# Nanobody variants against a DUF2853 domain-containing protein

This mostly helical site on a DUF2853 domain-containing protein posed a mixed chemical problem. Lysines and arginines, which favor water, lay beside exposed nonpolar groups, and a nanobody had to accommodate both. All structures and binding effects described here were computed, and however reasonable they look, none was measured.

Target sequence: MTDYLADVKKYDAAADEAVVGKIVKHLGIALRNRDSSLVSASDPEELARVKASWCGKKLGVTDDSADKAIATVAKAMAADRSKSRVTFYYLVAKELGKLQSL

Starting nanobody: QLQLVESGGGLVQAGGSLRLSCTASGSTSGMGWFRQGPGKEREFVAVINSGSGSTYYVDSVKGRFTISRDNAKNTLYLQMNSLKSEDTAVYYCAAVDSDGSHSTYWGKGTRVTVSS

The two are predicted to dock like this:
Amino acid sequence: MTDYLADVKKYDAAADEAVVGKIVKHLGIALRNRDSSLVSASDPEELARVKASWCGKKLGVTDDSADKAIATVAKAMAADRSKSRVTFYYLVAKELGKLQSL
Amino acid sequence: QLQLVESGGGLVQAGGSLRLSCTASGSTSGMGWFRQGPGKEREFVAVINSGSGSTYYVDSVKGRFTISRDNAKNTLYLQMNSLKSEDTAVYYCAAVDSDGSHSTYWGKGTRVTVSS
């Protein structure tokens, strides 16, 4: 089993295992494919899909604050060449103040 | 909204076989099976990619379980042979919608009990 909690904790040492688990369940079968388990933060179409689906449909955030959160997280993870989708989604939810909504 | 309905679960003795089915209400980019045993977290079992037809299995079921799909019927199958007591679980159908969201939809599950 890939250790998603450990990867999230590189960026937030206080990350709650239950919250990370809900993100893992949400992504589910996508995590069984390498391409869909990672985020290409340089691809504007991929980031638009993160905004529409994760931020919009799941977290209820559709305005420019979602764009700003995604940009902040992409910058925070810039050194990680293989950006975990679980970690990316976690940090975006945290930036939007939505971790407790999960 | 993608709907998934599983069937085929039941009680079977160790060494026996069962075939699970799952019908999806719409297009998927991938489908698979997960399971949750008593007191355990939900774990991956098998996946089939809609485009390539490629399959992948967790090591504990390789050689015993076969995932397959009938695209015309939007139906996913799991043939489970040589069943063991540790295979006892609720089996969940999972699918990713073709909309690029990477979100997984889950069925309600079908219970498989393997008795010794």

Numbering runs sequentially along each chain, without an antibody scheme. Each round made substitutions in the reference, the best nanobody so far.

## The CDR3 loop and the surface facing target Ile29

Round 1 changed Val96 to Glu and His102 to Tyr. The valine had rested against target Ile29, and the histidine against target Ala30, Ser36 and Arg85. The modelled interface improved greatly, and this variant became the reference. Tyr102 kept the histidine's partners and also reached target Arg49, which gained a hydrogen bond to the binder's Gly100 backbone. Glu96 only grazed target Ile29 and Ala30. Tyrosine's longer reach may have helped, but this round could not separate the substitutions.

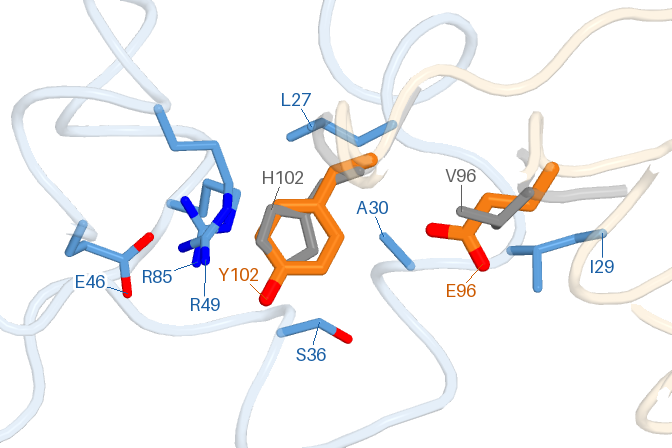
Val96 to Glu and His102 to Tyr, with old side chains gray, new ones orange, and target residues including Ile29, Arg49 and Arg85 blue. Dashes in these pictures mark polar contacts in a single prediction; the text counts only contacts that most of the models share.

Round 2 took Gly30, in faint contact with target Ile29, to Phe. The variant ranked far worse and could not be placed reliably on the target. A rigid ring may have been hard to accommodate there.

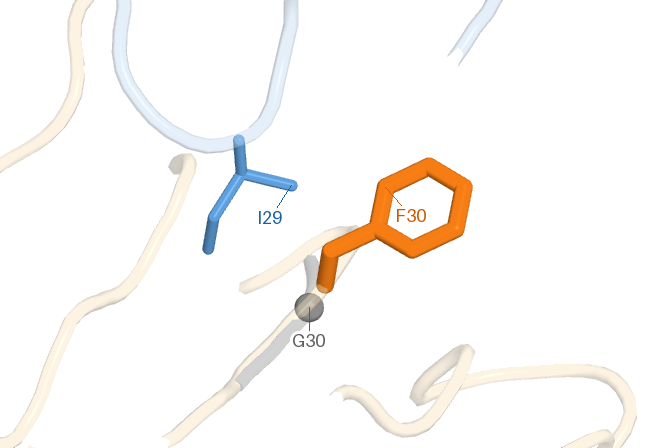
Gly30 to Phe, beside target Ile29.

In round 3, Ser103 to Phe replaced a hydrogen-bond partner of target His26. The design scored far below the reference, with no dependable binding geometry. An aromatic side chain possibly suited this polar spot poorly.

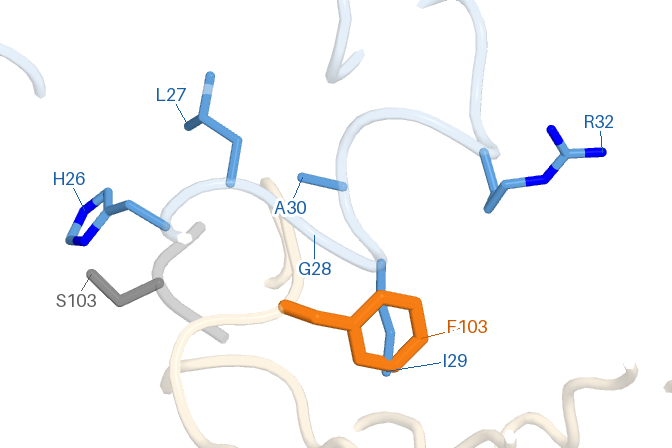
Ser103 to Phe, laid onto the earlier pose near target His26 through Ala30.

Ser101 to Gln, in round 4, altered a residue that had brushed target Ser53 and Tyr89. Predicted binding was much weaker, and the arrangement of the complex became uncertain. The loop may have needed a small residue here.

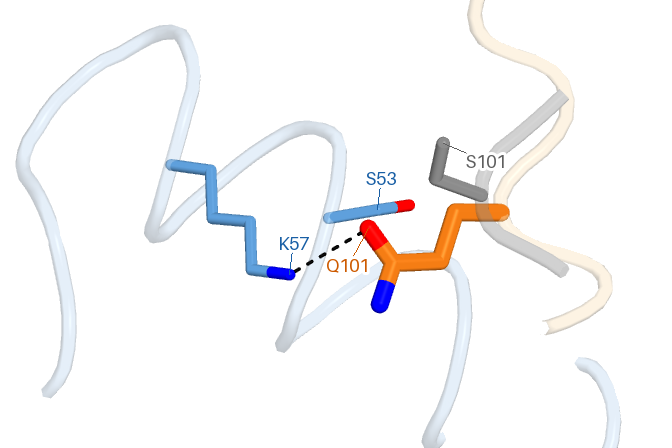
Ser101 to Gln, with target Ser53 and Lys57.

Round 5 changed Gly30 to Gln, again at the edge of target Ile29. This variant ranked better and was carried forward. Gln30 settled against the isoleucine, suggesting that a flexible, unbranched chain could make contact where phenylalanine had not fitted.

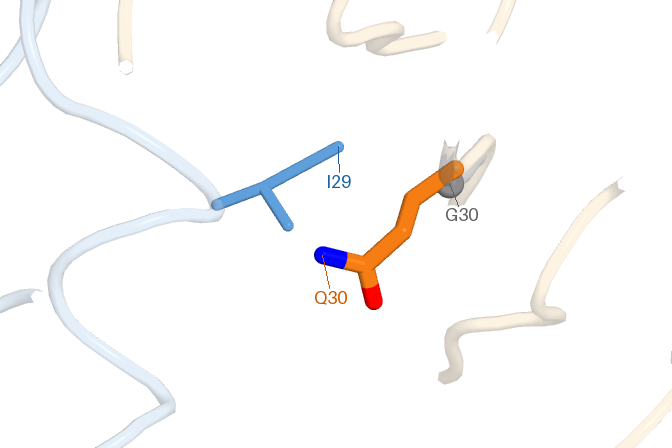
Gly30 to Gln, beside target Ile29.

Round 6 tried Asp97 to Leu at a position without persistent target contact. The ranking was essentially unchanged, and the reference stayed. Leucine found no steady partner either, which probably explained why losing the charge mattered little.

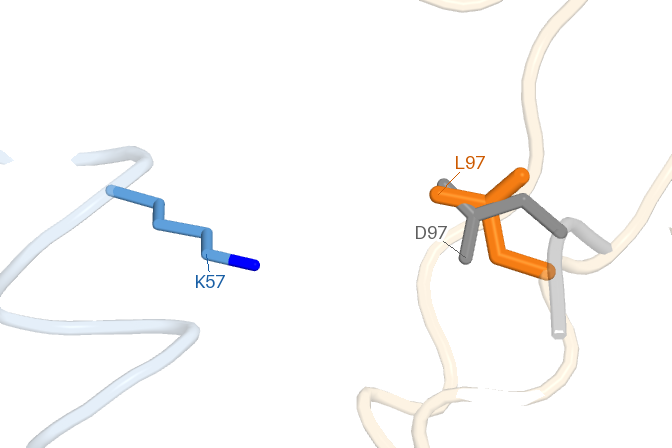
Asp97 to Leu, with target Lys57.

Round 7 combined Tyr102 to Met with Ser103 to Pro. The tyrosine had lain against target Ala30, Ser36, Arg49 and Arg85, while the serine had hydrogen-bonded to target His26. The modelled interface deteriorated sharply, leaving no trustworthy pose. Loss of the ring, proline's constraint on the backbone, or both could have been responsible.

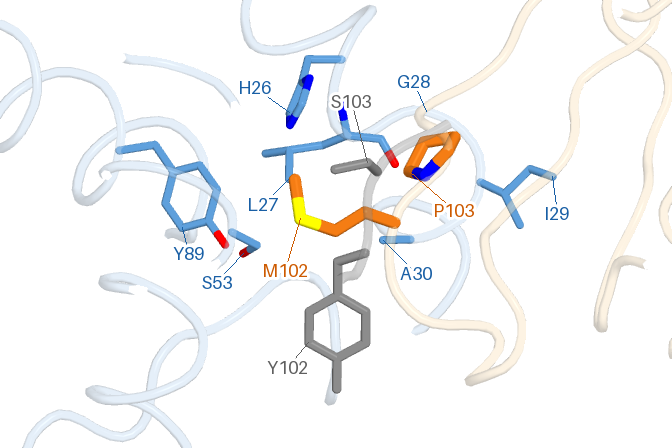
Tyr102 to Met and Ser103 to Pro, laid onto the earlier pose near target His26, Ala30 and Tyr89.

## The framework face and neighboring CDR3 contacts

In round 8, Val47 to Lys lengthened a side chain that had scarcely reached target Ile29. The variant scored about level with the reference and was not kept. Lys47 lay against target Ile29 and Arg32 and hydrogen-bonded to target Asn33, but the binder's Ala94 lost its contact with that isoleucine. Gains and losses may have cancelled.

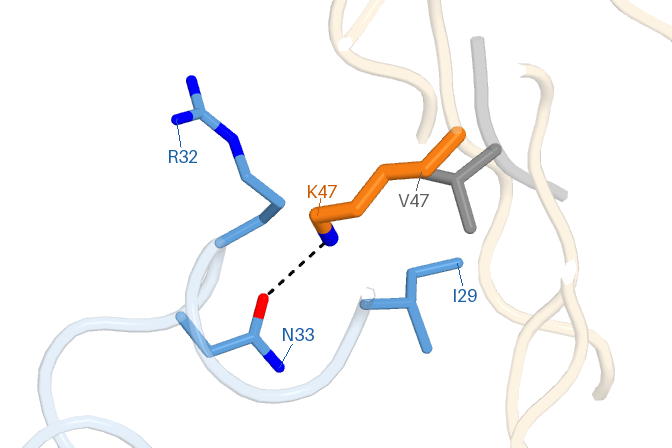
Val47 to Lys, with target Ile29, Arg32 and Asn33.

Round 9 changed Tyr102 to Gln, replacing the ring that met target Ala30, Ser36, Arg49 and Arg85. This nanobody was predicted to bind much more weakly. Gln102 hydrogen-bonded to target Arg85, but the packing disappeared, as did the bond between binder Gly100 and target Arg49. A polar contact apparently could not replace a broad aromatic surface.

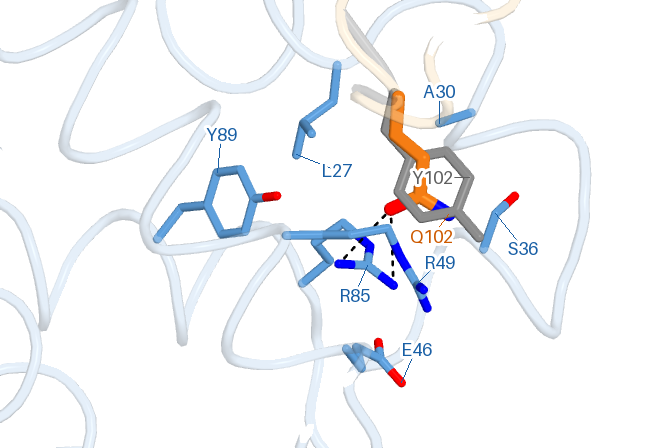
Tyr102 to Gln, among target Ala30, Ser36, Arg49 and Arg85.

Thr104 to Arg followed in round 10. The threonine had made a backbone-to-backbone hydrogen bond with target His26, bonded to the backbone of target Leu27 and Ile29, and nestled against target Gly28 and Ile29. The variant ranked far worse, and its placement was unresolved. Arginine was probably too long to reproduce this close fit to the target's main chain.

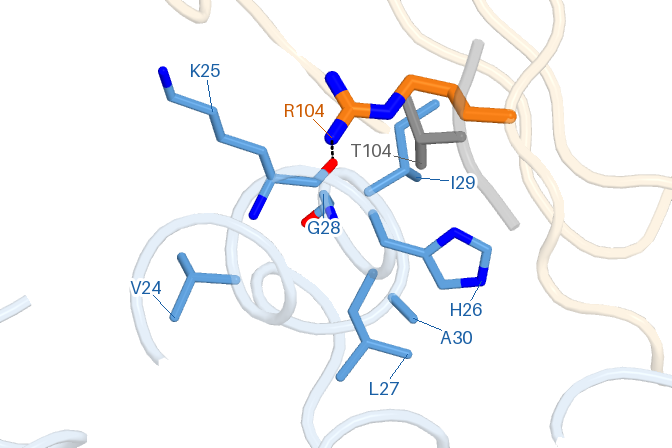
Thr104 to Arg, alongside target Val24 through Ala30.

Round 11 paired Gly32 to Arg with Ser103 to His. The glycine had skimmed target Ile29, and the serine had bonded to target His26. The pair scored far below the reference and gave no convincing complex. Crowding or added positive charge near a basic surface was plausible, though neither substitution could be blamed alone.

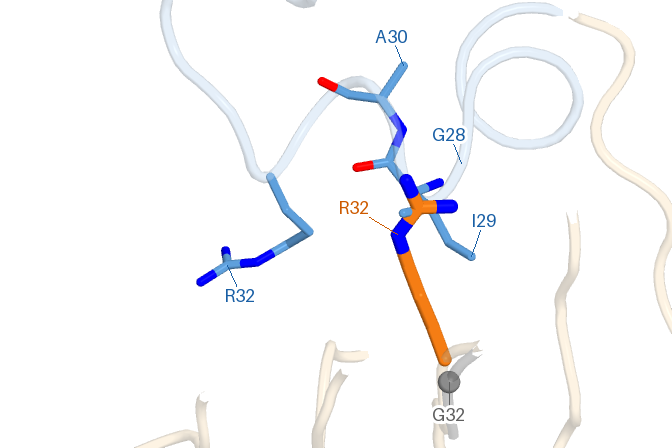
Gly32 to Arg, laid onto the earlier pose near target Gly28, Ile29, Ala30 and Arg32.

Round 12 shortened Glu96 to Asp. In the current reference, the glutamate leaned on target Ile29 and hydrogen-bonded to the backbone of target Ala30. The modelled interface deteriorated. Asp96 kept the packing but lost the hydrogen bond, and binder Gly100 lost its bond to target Arg49. With the charge unchanged, shorter reach was the likely cause.

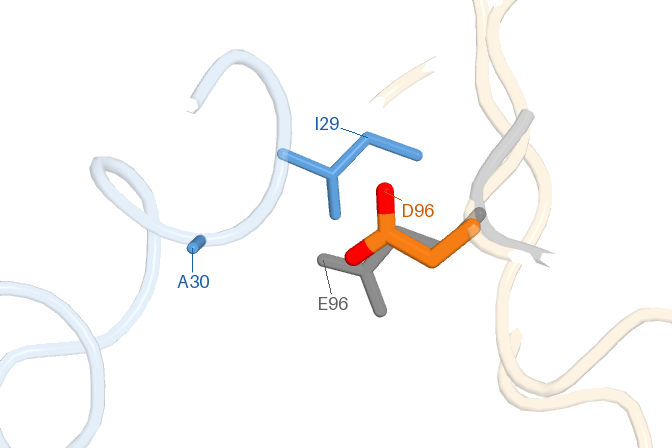
Glu96 to Asp, with target Ile29 and Ala30.

## The loop tip near target Arg49, Ser53 and Lys57

Round 13 changed Ser103 to Glu at the position hydrogen-bonded to target His26. The design was predicted to bind more tightly and became the reference. Glu103 rested against that histidine and formed a salt bridge with target Lys57, which also gained a hydrogen bond from binder Tyr105. The serine's bond was thus dispensable in the model, probably because a flexible acid could pair with the lysine instead.

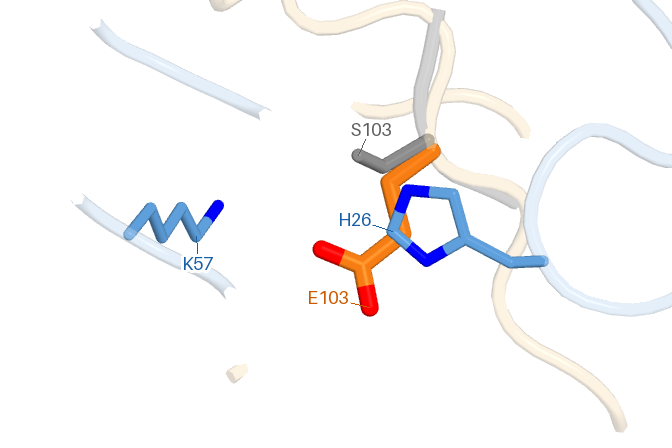
Ser103 to Glu, with target His26 and Lys57.

In round 14, Ser101 to His replaced a residue in light contact with target Ser53, Lys57 and Tyr89. It ranked worse. His101 pressed against target Ser53, while the salt bridge between binder Asp99 and target Lys57 vanished. The larger side chain may have disturbed the surrounding loop.

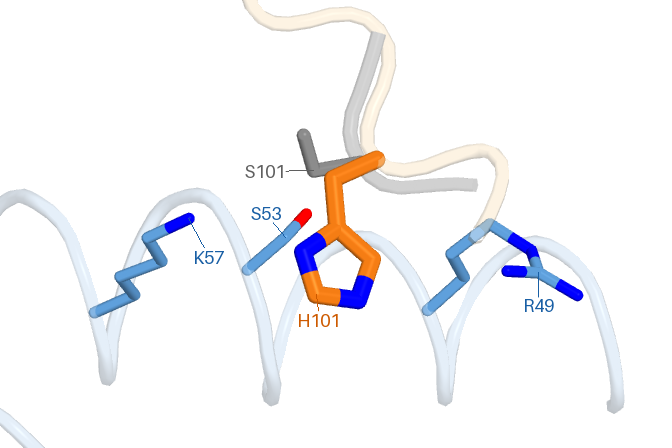
Ser101 to His, with target Arg49, Ser53 and Lys57.

Round 15 returned Tyr102 to His, at the contact with target Ala30, Ser36, Arg49 and Arg85. The variant scored far below the reference. Histidine retained the other partners but missed target Arg49, which also lost its bond to binder Gly100. This isolated one substitution from round 1 and supported the inference that tyrosine's reach toward that arginine mattered.

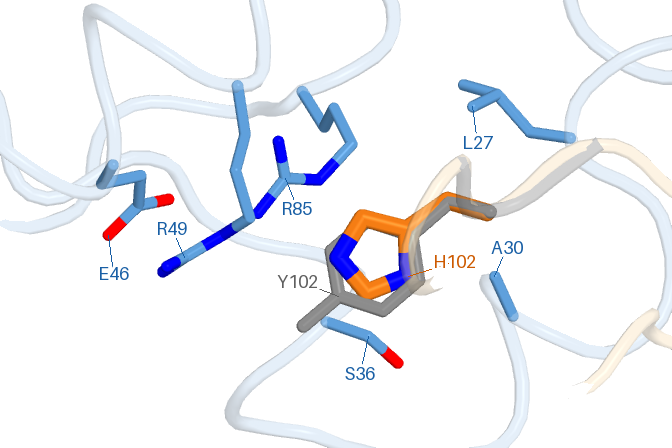
Tyr102 to His, among target Ala30, Ser36, Arg49 and Arg85.

Round 16 tried Ser101 to Leu, where serine had only glanced off target Ser53, Lys57 and Tyr89. Predicted binding weakened. Leu101 packed against target Ser53 and hydrogen-bonded to it through the binder's backbone, so the contacts did not explain the decline. A preference for small size would fit the glutamine, histidine and leucine results alike.

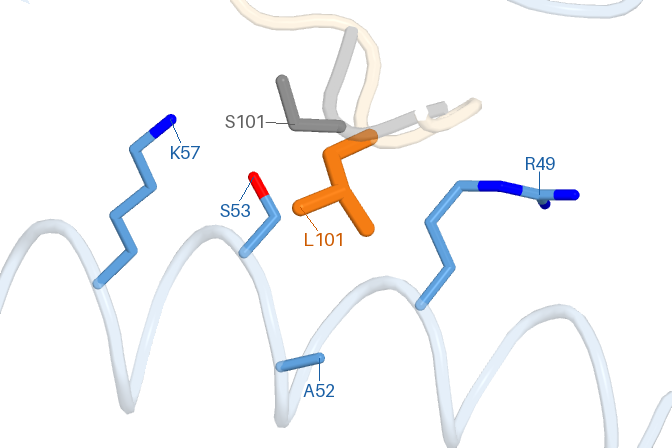
Ser101 to Leu, with target Arg49, Ala52, Ser53 and Lys57.

Round 17 changed Tyr102 to Gly, removing the side chain that touched target Ala30, Ser36, Arg49 and Arg85. The modelled interface deteriorated greatly. The nanobody shifted, Gly102 merely brushed target His26, and binder Glu96 lost its bond to the target's Ala30 backbone. Binder Glu41 and Arg42 moved away from like charges on target Glu17 and Lys25, evidently without making up the loss. The ring probably helped set the binding orientation.

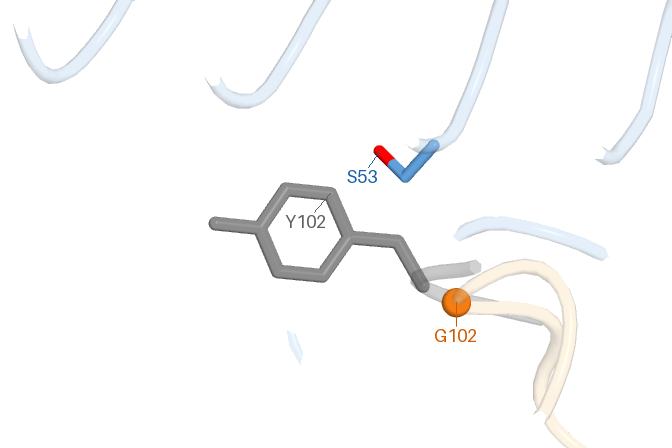
Tyr102 to Gly, with the old binder laid onto the new pose near target Ser53.

## The whole interface

The best design was the round 13 variant, carrying Gly30 to Gln, Val96 to Glu, His102 to Tyr and Ser103 to Glu. It ranked far better than the start, and its interface was predicted with confidence.

Final nanobody: QLQLVESGGGLVQAGGSLRLSCTASGSTSQMGWFRQGPGKEREFVAVINSGSGSTYYVDSVKGRFTISRDNAKNTLYLQMNSLKSEDTAVYYCAAEDSDGSYETYWGKGTRVTVSS

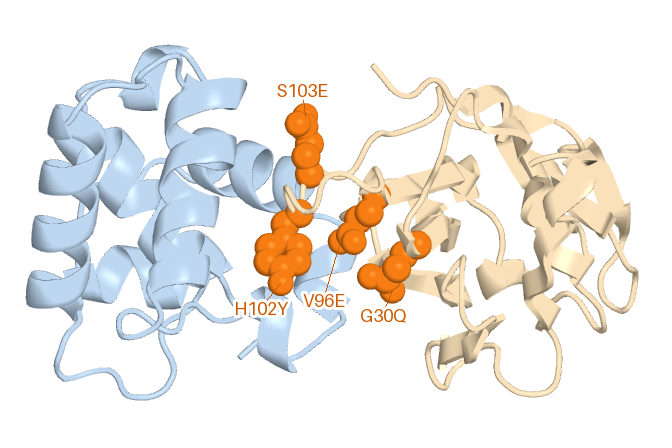
The final complex, with the target pale blue, the binder pale orange, and side chains that differ from the start as orange spheres.

The predictions favored a binder with tyrosine at 102, spanning target Ala30, Ser36, Arg49 and Arg85, and a compact threonine at 104, bonded to the target's backbone. They favored acids at binder positions 99 and 103, facing target Lys57. Around target Ile29, they preferred a flexible glutamine at binder position 30 and a glutamate at 96, long enough to reach the neighboring backbone. The binder's Phe34, Phe44, Ala94 and Trp106 added packing, though none was varied.

Extra contacts alone did not ensure a better ranking. In the binder, the predictions argued against phenylalanine at 30 or 103, arginine at 104, a shorter acid at 96, enlarging Ser101, and giving up Tyr102.